The target is a CBS domain-containing protein from Gammaproteobacteria.

Target sequence: MPKSIEVREYMRTPRTVKHSATVSEAAQVIIENRVSGIVVVDDDGQLVGMLSELDCMQAIVSTVYNGGTPGAEKVKDVMTKDVAVNRPSEDIITVAAEMLKHKHRRRPIVDNGKLVGQISCRQLLRAIKDFGG

Starting nanobody (VHH), numbered sequentially along the chain: QVQLVESGGGLVRPGGSLRLSCAASGSSISKYFMGWYRQAPGKQRELVARILPDGGTYYADSVKGRFTISRDNAKNAVYLQMNSLKPEDTAVYYCNAMGFFNLLPQYWGQGTQVTVSS

Predicted structure:
């Protein structure tokens, strides 16, 4: 039987942090889960942003330079708010093409307004690496 | 460069079947992501089915269980078996090849009309 190449077959459980969390808390989630970025949610669990390891590093370095308390920054103040998403019913080739075009390393997966997963370039690469033989 | 020519479209009653064929020339399809799209009047072109070189497939929800995509690399051809056809399946169907390299270039056939009507 041919395998399905829908996003739902390749997406992972979303790794999340609350928008009200600190950068230190978000960085710990990134490090513990060995991911390069995580999804930001509000108190109702709704997608409000994305936060990468580079976003965390930029915030910390900027705060040290300005004499603040590094890691105390609020996620909502440093996250990317304009987040492109995909649906679990899309095919991974369409998603890969979009991510390549826009230079996105990861995307949240949303179904009927609800965050249900995330997908990364690494996960897509695993799915397609053997096509060339 | 690959050239694609669709065939097998036509007029069919609801519940009927059609088999679309896509003949490719100029390059082997064995390394391409092959697909079928359709476009109904007044609507955007939509992906209907895709087949990867390793045989992995995708089907739009509206056609799952009714349509089957297949490829025959020896004949350099791709097929779409369409069963239990509905009036909503009426559209021009396009064969598509997407390259793996060079910014995912796409190649399209001319399209073949499928009309499902009483």
């Amino acid at each position: 039987m041919p395998k399905s190449i829908e996003v739902r077959e390749y997406m992972r459980t979303p790794r999340t942090v609350k928008h009200s969390a600190t950068v230190s808390e978000a960085a710990q989630v990134i490090i513990e889960n060995r991911v390069s970025g995580i999804v930001v949610v509000d108190d109702d669990g709704q997608l409000v942003g994305m936060l990468s390891e580079l976003d965390c590093m930029q915030a910390i370095v900027s705060t040290v330079y300005n004499g603040g308390t590094p890691g105390a920054e609020k996620v909502k103040d440093v996250m990317t708010k304009d987040v492109a998403v995909n649906r679990p019913s899309e095919d991974i080739i369409t998603v890969a093409a979009e991510m390549l075009k826009h230079k996105h390393r990861r995307r949240p997966i949303v179904d009927n307004g609800k965050l249900v997963g995330q997908i990364s370039c690494r996960q897509l690469l695993r799915a397609i690496k053997d096509f060339g033989g | 460069q690959v050239q694609l020519v669709e065939s097998g479209g036509g007029l069919v009653r609801p519940g009927g079947s059609l088999r679309l064929s896509c003949a490719a020339s100029g390059s082997s399809i064995s390394k391409y992501f092959m697909g079928w799209y359709r476009q109904a009047p007044g609507k955007q072109r939509e992906l209907v089915a895709r087949i990867l070189p390793d045989g992995g497939t995708y089907y739009a929800d509206s056609v799952k269980g009714r349509f089957t995509i297949s490829r025959d690399n020896a004949k350099n051809a791709v097929y779409l078996q369409m069963n239990s056809l509905k009036p909503e399946d009426t559209a021009v169907y396009y064969c598509n090849a997407m390259g793996f390299f060079n910014l995912l270039p796409q190649y399209w056939g001319q399209g073949t009309q499928v009309t499902v009507s009483s």

The structures and binding effects described here, however plausible, are computed predictions rather than measurements.

## Design 1: Y58R

Y58, in the binder's CDR2, lies against target I5, E6, E90 and D91 and hydrogen-bonds to the backbone of target S89. In the prediction, Y58R seems to hurt binding severely. No reliable bound arrangement emerges, and the starting design remains the parent sequence. Arginine might appear suited to three acidic neighbours, but its charge probably cannot replace the packing of a flat ring.

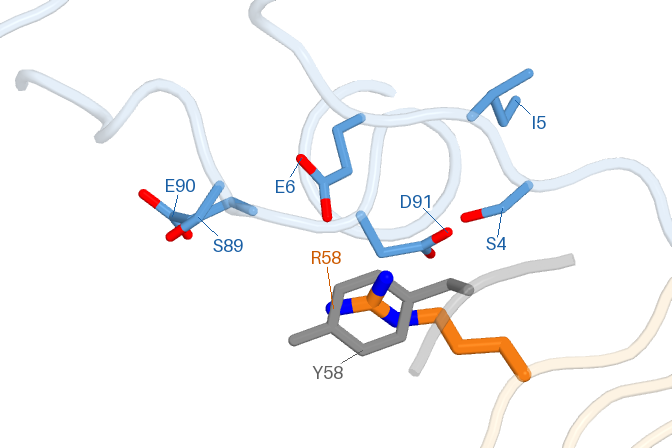
Y58R beside target I5, E6, S89, E90 and D91, with the old side chain gray, the new one orange and target residues blue. Each close-up shows one of several predicted models, with close polar atoms joined by dashes; only those that persist from model to model count as bonds in the text.

## Design 2: G56N/Y58N

Asparagine replaces both the same tyrosine and G56, a CDR2 residue that grazes target K3 and I5. In a phrase, the predicted binding of G56N/Y58N is far worse. Again the binder cannot be placed with confidence. Loss of the ring is a plausible common cause, although G56N may do harm of its own.

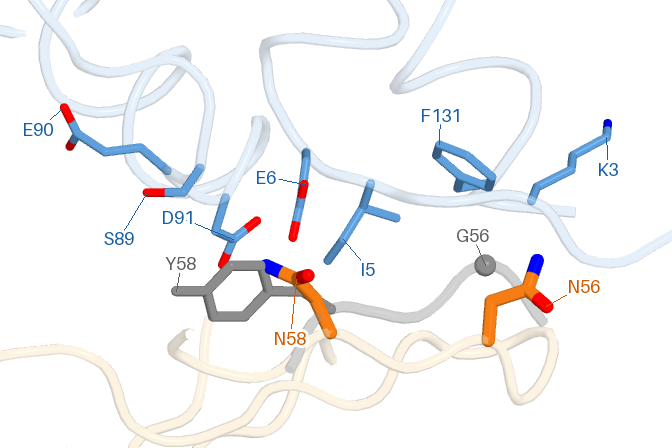
G56N/Y58N near target K3, I5, E6, E90 and D91.

## Design 3: R50I/L52F/G55P/F100W

In CDR2, R50 forms a salt bridge with target D91, hydrogen-bonds to target T94 and rests on target I93. L52 contacts target I5, I93 and F131, G55 brushes target P2, and F100 of CDR3 meets target I128. R50I/L52F/G55P/F100W is predicted to render the binder far less potent at binding than the parent sequence. No dependable complex is obtained. Lost polar bonds, crowding by larger rings and a proline-constrained turn are all possible causes.

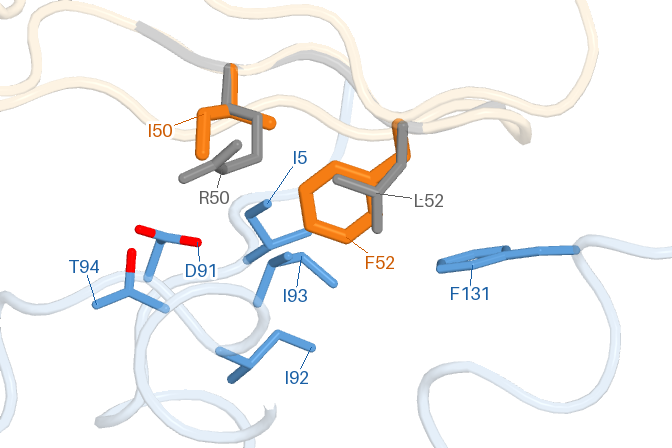
R50I/L52F laid onto the parent's pose, near target I5, D91, I93, T94 and F131.

## Design 4: F101L

F101 sits in CDR3 without lasting contact with the target. The F101L variant is expected to bind about as tightly as the parent sequence, and is not retained. Leucine is equally unengaged, while binder L104 loses its contacts with target A97 and L100. Those contacts apparently contribute little.

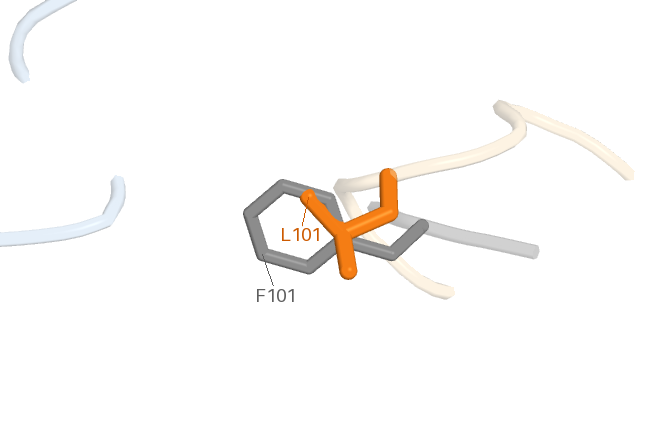
F101L, with no target residue near enough to be drawn.

## Design 5: R50Y

Here only R50 changes, the arginine that pairs with target D91 and also engages target I93 and T94. With R50Y, the modelled binder ends up binding far worse. Its position on the target becomes uncertain. Tyrosine can pack and donate a hydrogen bond but cannot form a salt bridge, so the site probably depends on arginine's charge, its flexible reach, or both.

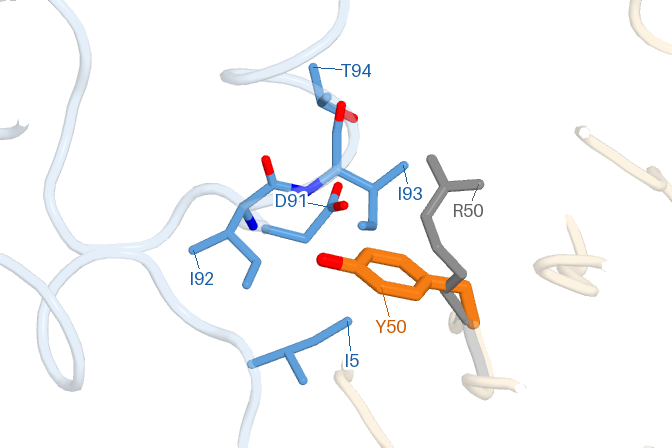
R50Y laid onto the parent's pose, beside target D91, I93 and T94.

## Design 6: D54N

Consider D54N, which turns a CDR2 carboxylate lying against target F131 into an amide. It is predicted to help binding, and this design becomes the parent sequence. N54 keeps the packing and adds a hydrogen bond between its backbone and that of target F131. Binder P53 now meets target G132 and binder L103 meets target A96, while binder L104 leaves target A97. A neutral group of the same size is probably easier to accommodate beside an aromatic ring and the acidic target D130.

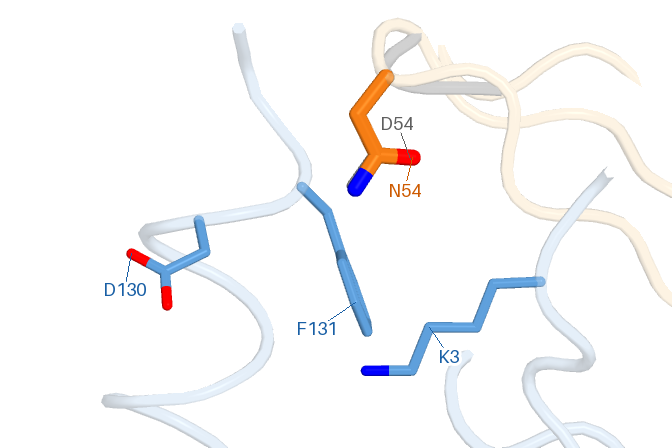
D54N with target K3, D130 and F131.

## Design 7: T57V/L104P

T57 of CDR2 makes backbone-to-backbone hydrogen bonds with target K3 and I5, whereas L104 of CDR3 has no persistent contact at this stage. T57V/L104P seems, by computation, to help binding, and both substitutions are carried forward. V57 preserves the hydrogen bonds and rests on target P2, while P104 remains unengaged. Binder K31 gains a hydrogen bond to the backbone of target G132, and binder L103 loses target A96. Valine's preference for extended backbones may support the pairing, or proline may stiffen CDR3; their contributions cannot be separated.

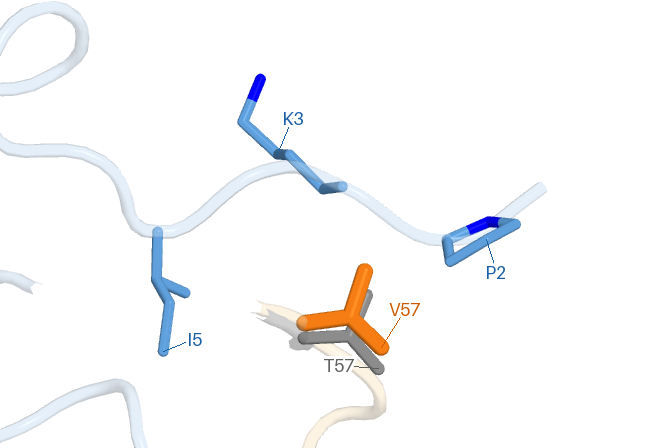
T57V alongside target P2, K3 and I5.

## Design 8: K31V/L52A

K31, in CDR1, supplies the new bond to target G132, and L52 lies among target I5, I93 and F131. The prediction for K31V/L52A can be summed up as much worse. V31 makes no regular contact, and A52 reaches only target F131. Binder R50 picks up target I5, but binder P53 loses target G132. Alanine probably leaves the hydrophobic patch underfilled, though removing the lysine may also count.

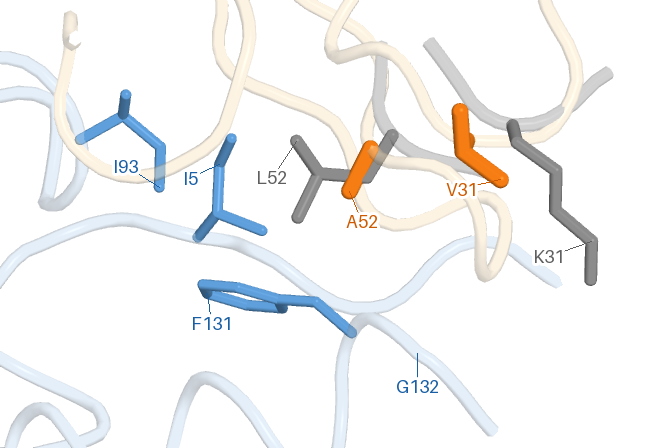
K31V/L52A with target I5, I93, F131 and G132.

## Design 9: N54G/V57T

In the parent sequence, N54 lies against target F131 and bonds to the backbones of target D130 and F131, while V57 touches target P2 and pairs with target K3 and I5. N54G/V57T may leave the binder less potent at binding, according to the prediction. G54 merely skims target G132, to which binder K31 no longer bonds. T57 keeps the backbone pairing but loses target P2. Glycine may loosen the turn, and the return to threonine may add to the cost.

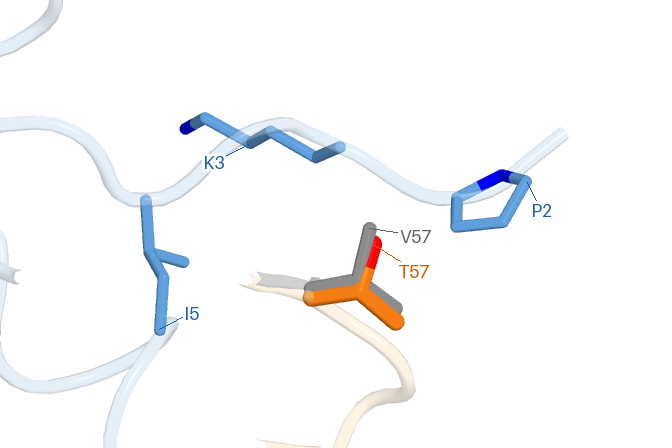
V57T next to target P2, K3 and I5.

## Design 10: N54Y/Y58R

This design replaces N54, bonded to target D130 and F131, and Y58, whose ring covers target I5, E6, E90 and D91. The N54Y/Y58R variant is computed to bind far less tightly than the parent sequence. It yields no trustworthy binding geometry. Since Y58R alone has a similar effect in design 1, little can be inferred here about N54Y.

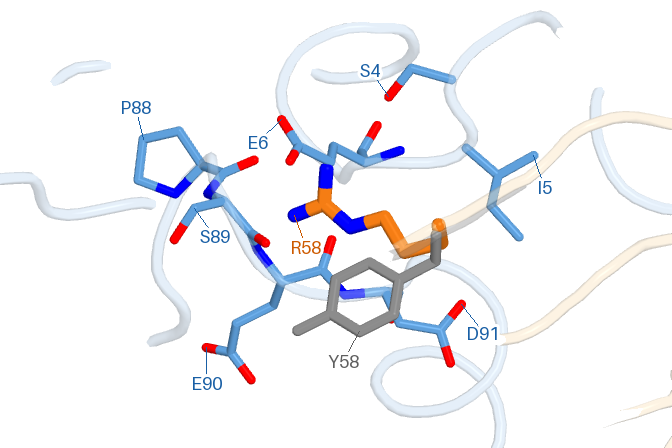
Y58R laid onto the parent's pose, among target I5, E6, S89, E90 and D91.

## Design 11: G55A/F100Y

G55 lightly touches target P2 and K3, and F100 sits against target I128 and F131. As for G55A/F100Y, the binder ends up with weaker predicted binding. A55 keeps the same marginal contacts and Y100 retains only target I128. Binder F33 also loses target F131, and binder K31 its bond to target G132. The added hydroxyl may suit this nonpolar surface poorly, or the CDR2 turn may need glycine's conformational freedom.

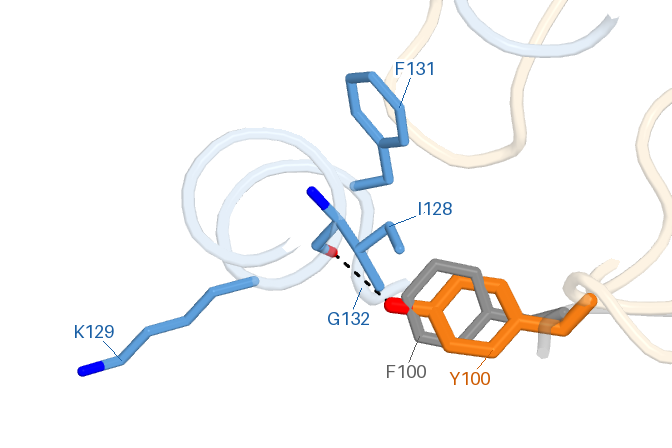
F100Y near target I128, K129, F131 and G132.

## Design 12: F33L/N54F

Take next F33L/N54F, which alters two neighbours of target F131: F33 of CDR1, also in contact with target I93, and the hydrogen-bonding N54. The pair greatly hurts predicted binding. L33 holds only target I93, while F54 lies against target G132 and G133 without asparagine's hydrogen bonds. Binder K31 and P53 both lose target G132. Either substitution could be spoiling the fit around target F131.

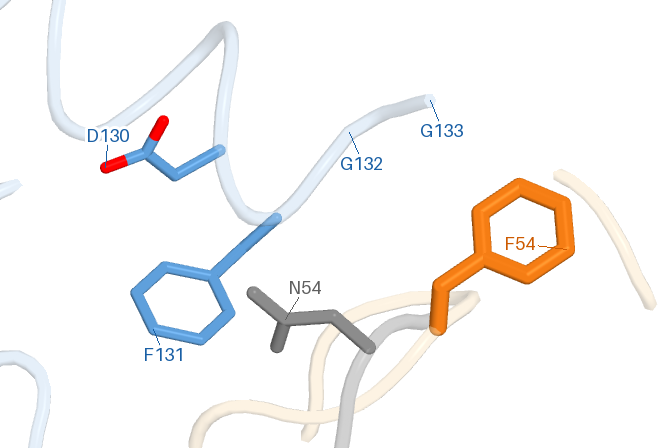
N54F with target D130, F131, G132 and G133.

## Design 13: L52V/P53Q/F101S/N102G

In CDR2, L52 contacts target I5, I93 and F131, and P53 rests on target G132. F101 and N102 of CDR3 have no stable partners on the target. L52V/P53Q/F101S/N102G appears to improve modelled binding, and all four substitutions enter the parent sequence.

V52 keeps leucine's three contacts, Q53 only grazes target F131 and G132, and S101 and G102 stay unengaged. Binder R50 gains target I5, while binder K31 loses its bond to target G132. These contacts do not readily explain the gain, but they suggest that valine, unlike alanine, is large enough for the patch.

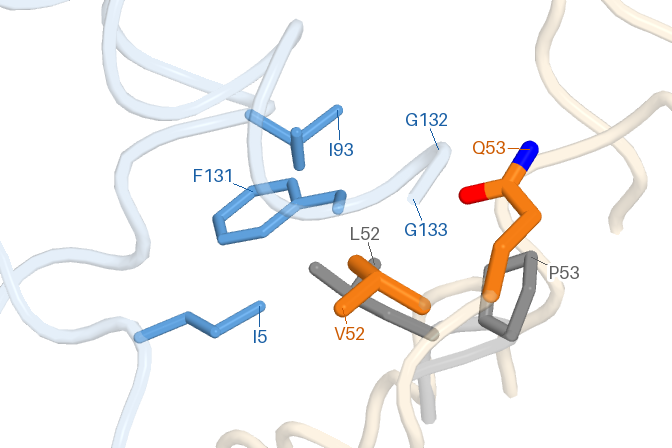
L52V/P53Q with target I5, I93, F131 and G132.

## Design 14: F33Y

F33Y adds a hydroxyl to the CDR1 ring that lies on target I93. In a word, the predicted effect is neutral, and phenylalanine is kept. Y33 makes the same contact, which suggests that the ring does the work and the hydroxyl is merely tolerated.

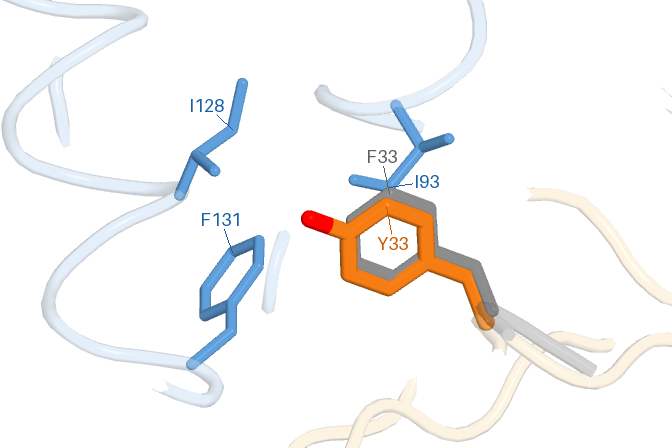
F33Y beside target I93, I128 and F131.

## Design 15: P105V

P105 of CDR3 has no consistent contact with the target. P105V is expected to leave the binder about as potent at binding as the parent sequence, and is not adopted. V105 is also unengaged, but binder F100 trades target I128 for target A96, and binder P104 reaches target A97 and L100. The loop may have several arrangements of similar worth.

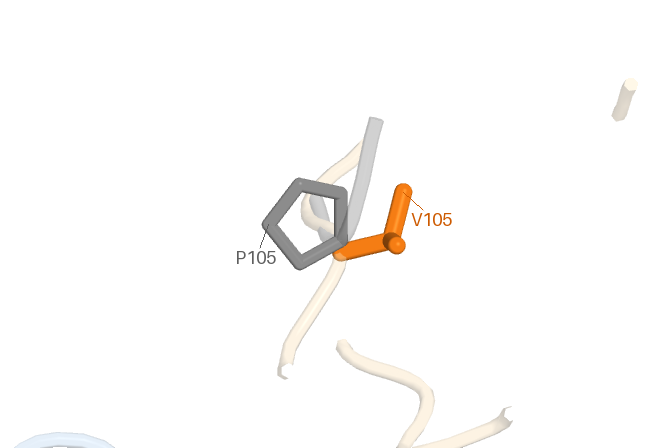
P105V, with no target residue within drawing range.

## Design 16: N54Y

N54, which touches target F131 and shares a backbone hydrogen bond with it, is now replaced on its own. The N54Y variant is predicted to bind much less tightly than the parent sequence. Y54 lies against target F131 and G132, but the hydrogen bond is gone. As with phenylalanine in design 12, a bulky ring probably keeps the two backbones from pairing.

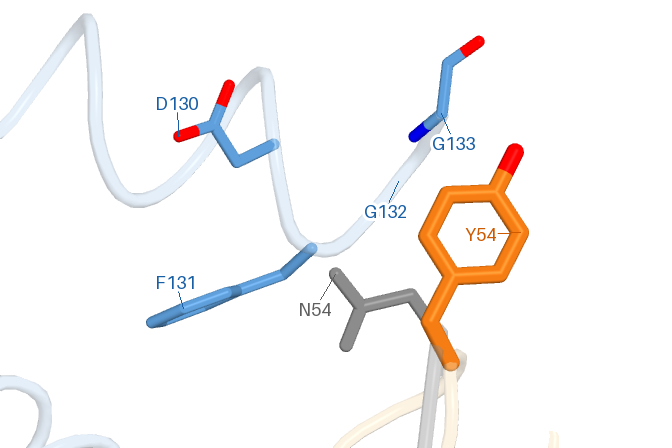
N54Y near target D130, F131, G132 and G133.

## Design 17: N54R/G56R/Y58W/Y59F

Four CDR2 residues change: N54 at target F131, G56 close to target K3 and I5, Y58 across target I5, E6, E90 and D91, and Y59 at the edge of target E6. With N54R/G56R/Y58W/Y59F, computed binding ends up far worse.

R54 bonds to the backbones of target D130 and F131. W58 keeps tyrosine's packing partners and bonds to the backbone of target S89, while F59 has no lasting contact. R56 presses against target K3, I5 and F131 and hydrogen-bonds to target Y10, but brings its positive charge near that of target K3. Binder Q53 gains target G132, and binder V52 loses target I93. Repulsion and disturbed hydrophobic packing may outweigh the added contacts, though no single substitution can be blamed.

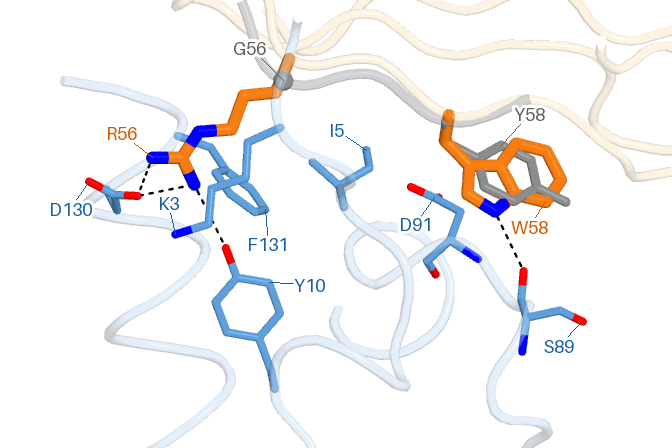
G56R/Y58W with target K3, I5, Y10, S89, D91 and F131.

## What the predictions favor

Design 13 is the best overall, carrying L52V/P53Q/D54N/T57V/F101S/N102G/L104P. It is predicted to bind far better than the starting nanobody, with moderate confidence in the modelled interface.

Final sequence: QVQLVESGGGLVRPGGSLRLSCAASGSSISKYFMGWYRQAPGKQRELVARIVQNGGVYYADSVKGRFTISRDNAKNAVYLQMNSLKPEDTAVYYCNAMGFSGLPPQYWGQGTQVTVSS

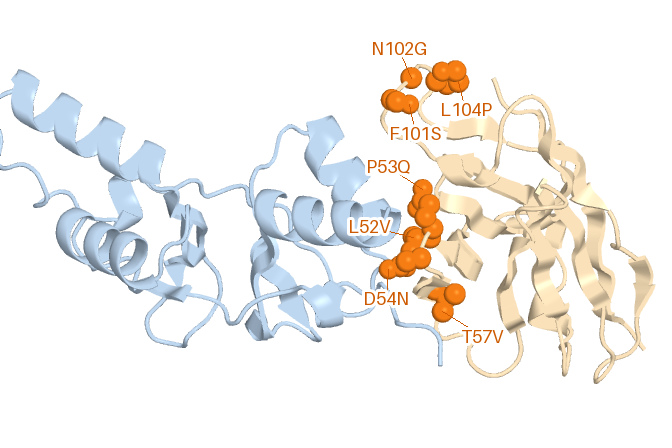
The whole final complex, with the target pale blue, the binder pale orange and side chains that differ from the start as orange spheres.

CDR2 carries most of the interface. The predictions favor arginine at binder position 50, paired with target D91 and T94, and tyrosine at 58, spread over target I5, E6, E90 and D91. They favor a branched aliphatic residue at 52 for the patch formed by target I5, I93 and F131, and compact, neutral asparagine at 54, the only substitution to improve predicted binding in isolation. Position 57 pairs through its backbone with target K3 and I5, a role that valine suits.

Around this core, an aromatic ring at binder position 33 covers target I93, and binder F100 meets target A97 and I128. From the framework, L47 touches target D91 and K64 forms a salt bridge with target E6. Binder positions 101, 102, 104 and 105 appear tolerant of change.

The predictions disfavor tyrosine at 50, arginine at 58, and an acidic or bulky aromatic side chain at 54. With less certainty, because they occur only in combination, they also disfavor alanine at 52, glycine at 54, replacement of F100 and loss of the glycines at 55 and 56. On this surface, preserving the salt bridge at target D91, the backbone pairing and a close hydrophobic fit appears to matter more than adding contacts with larger side chains.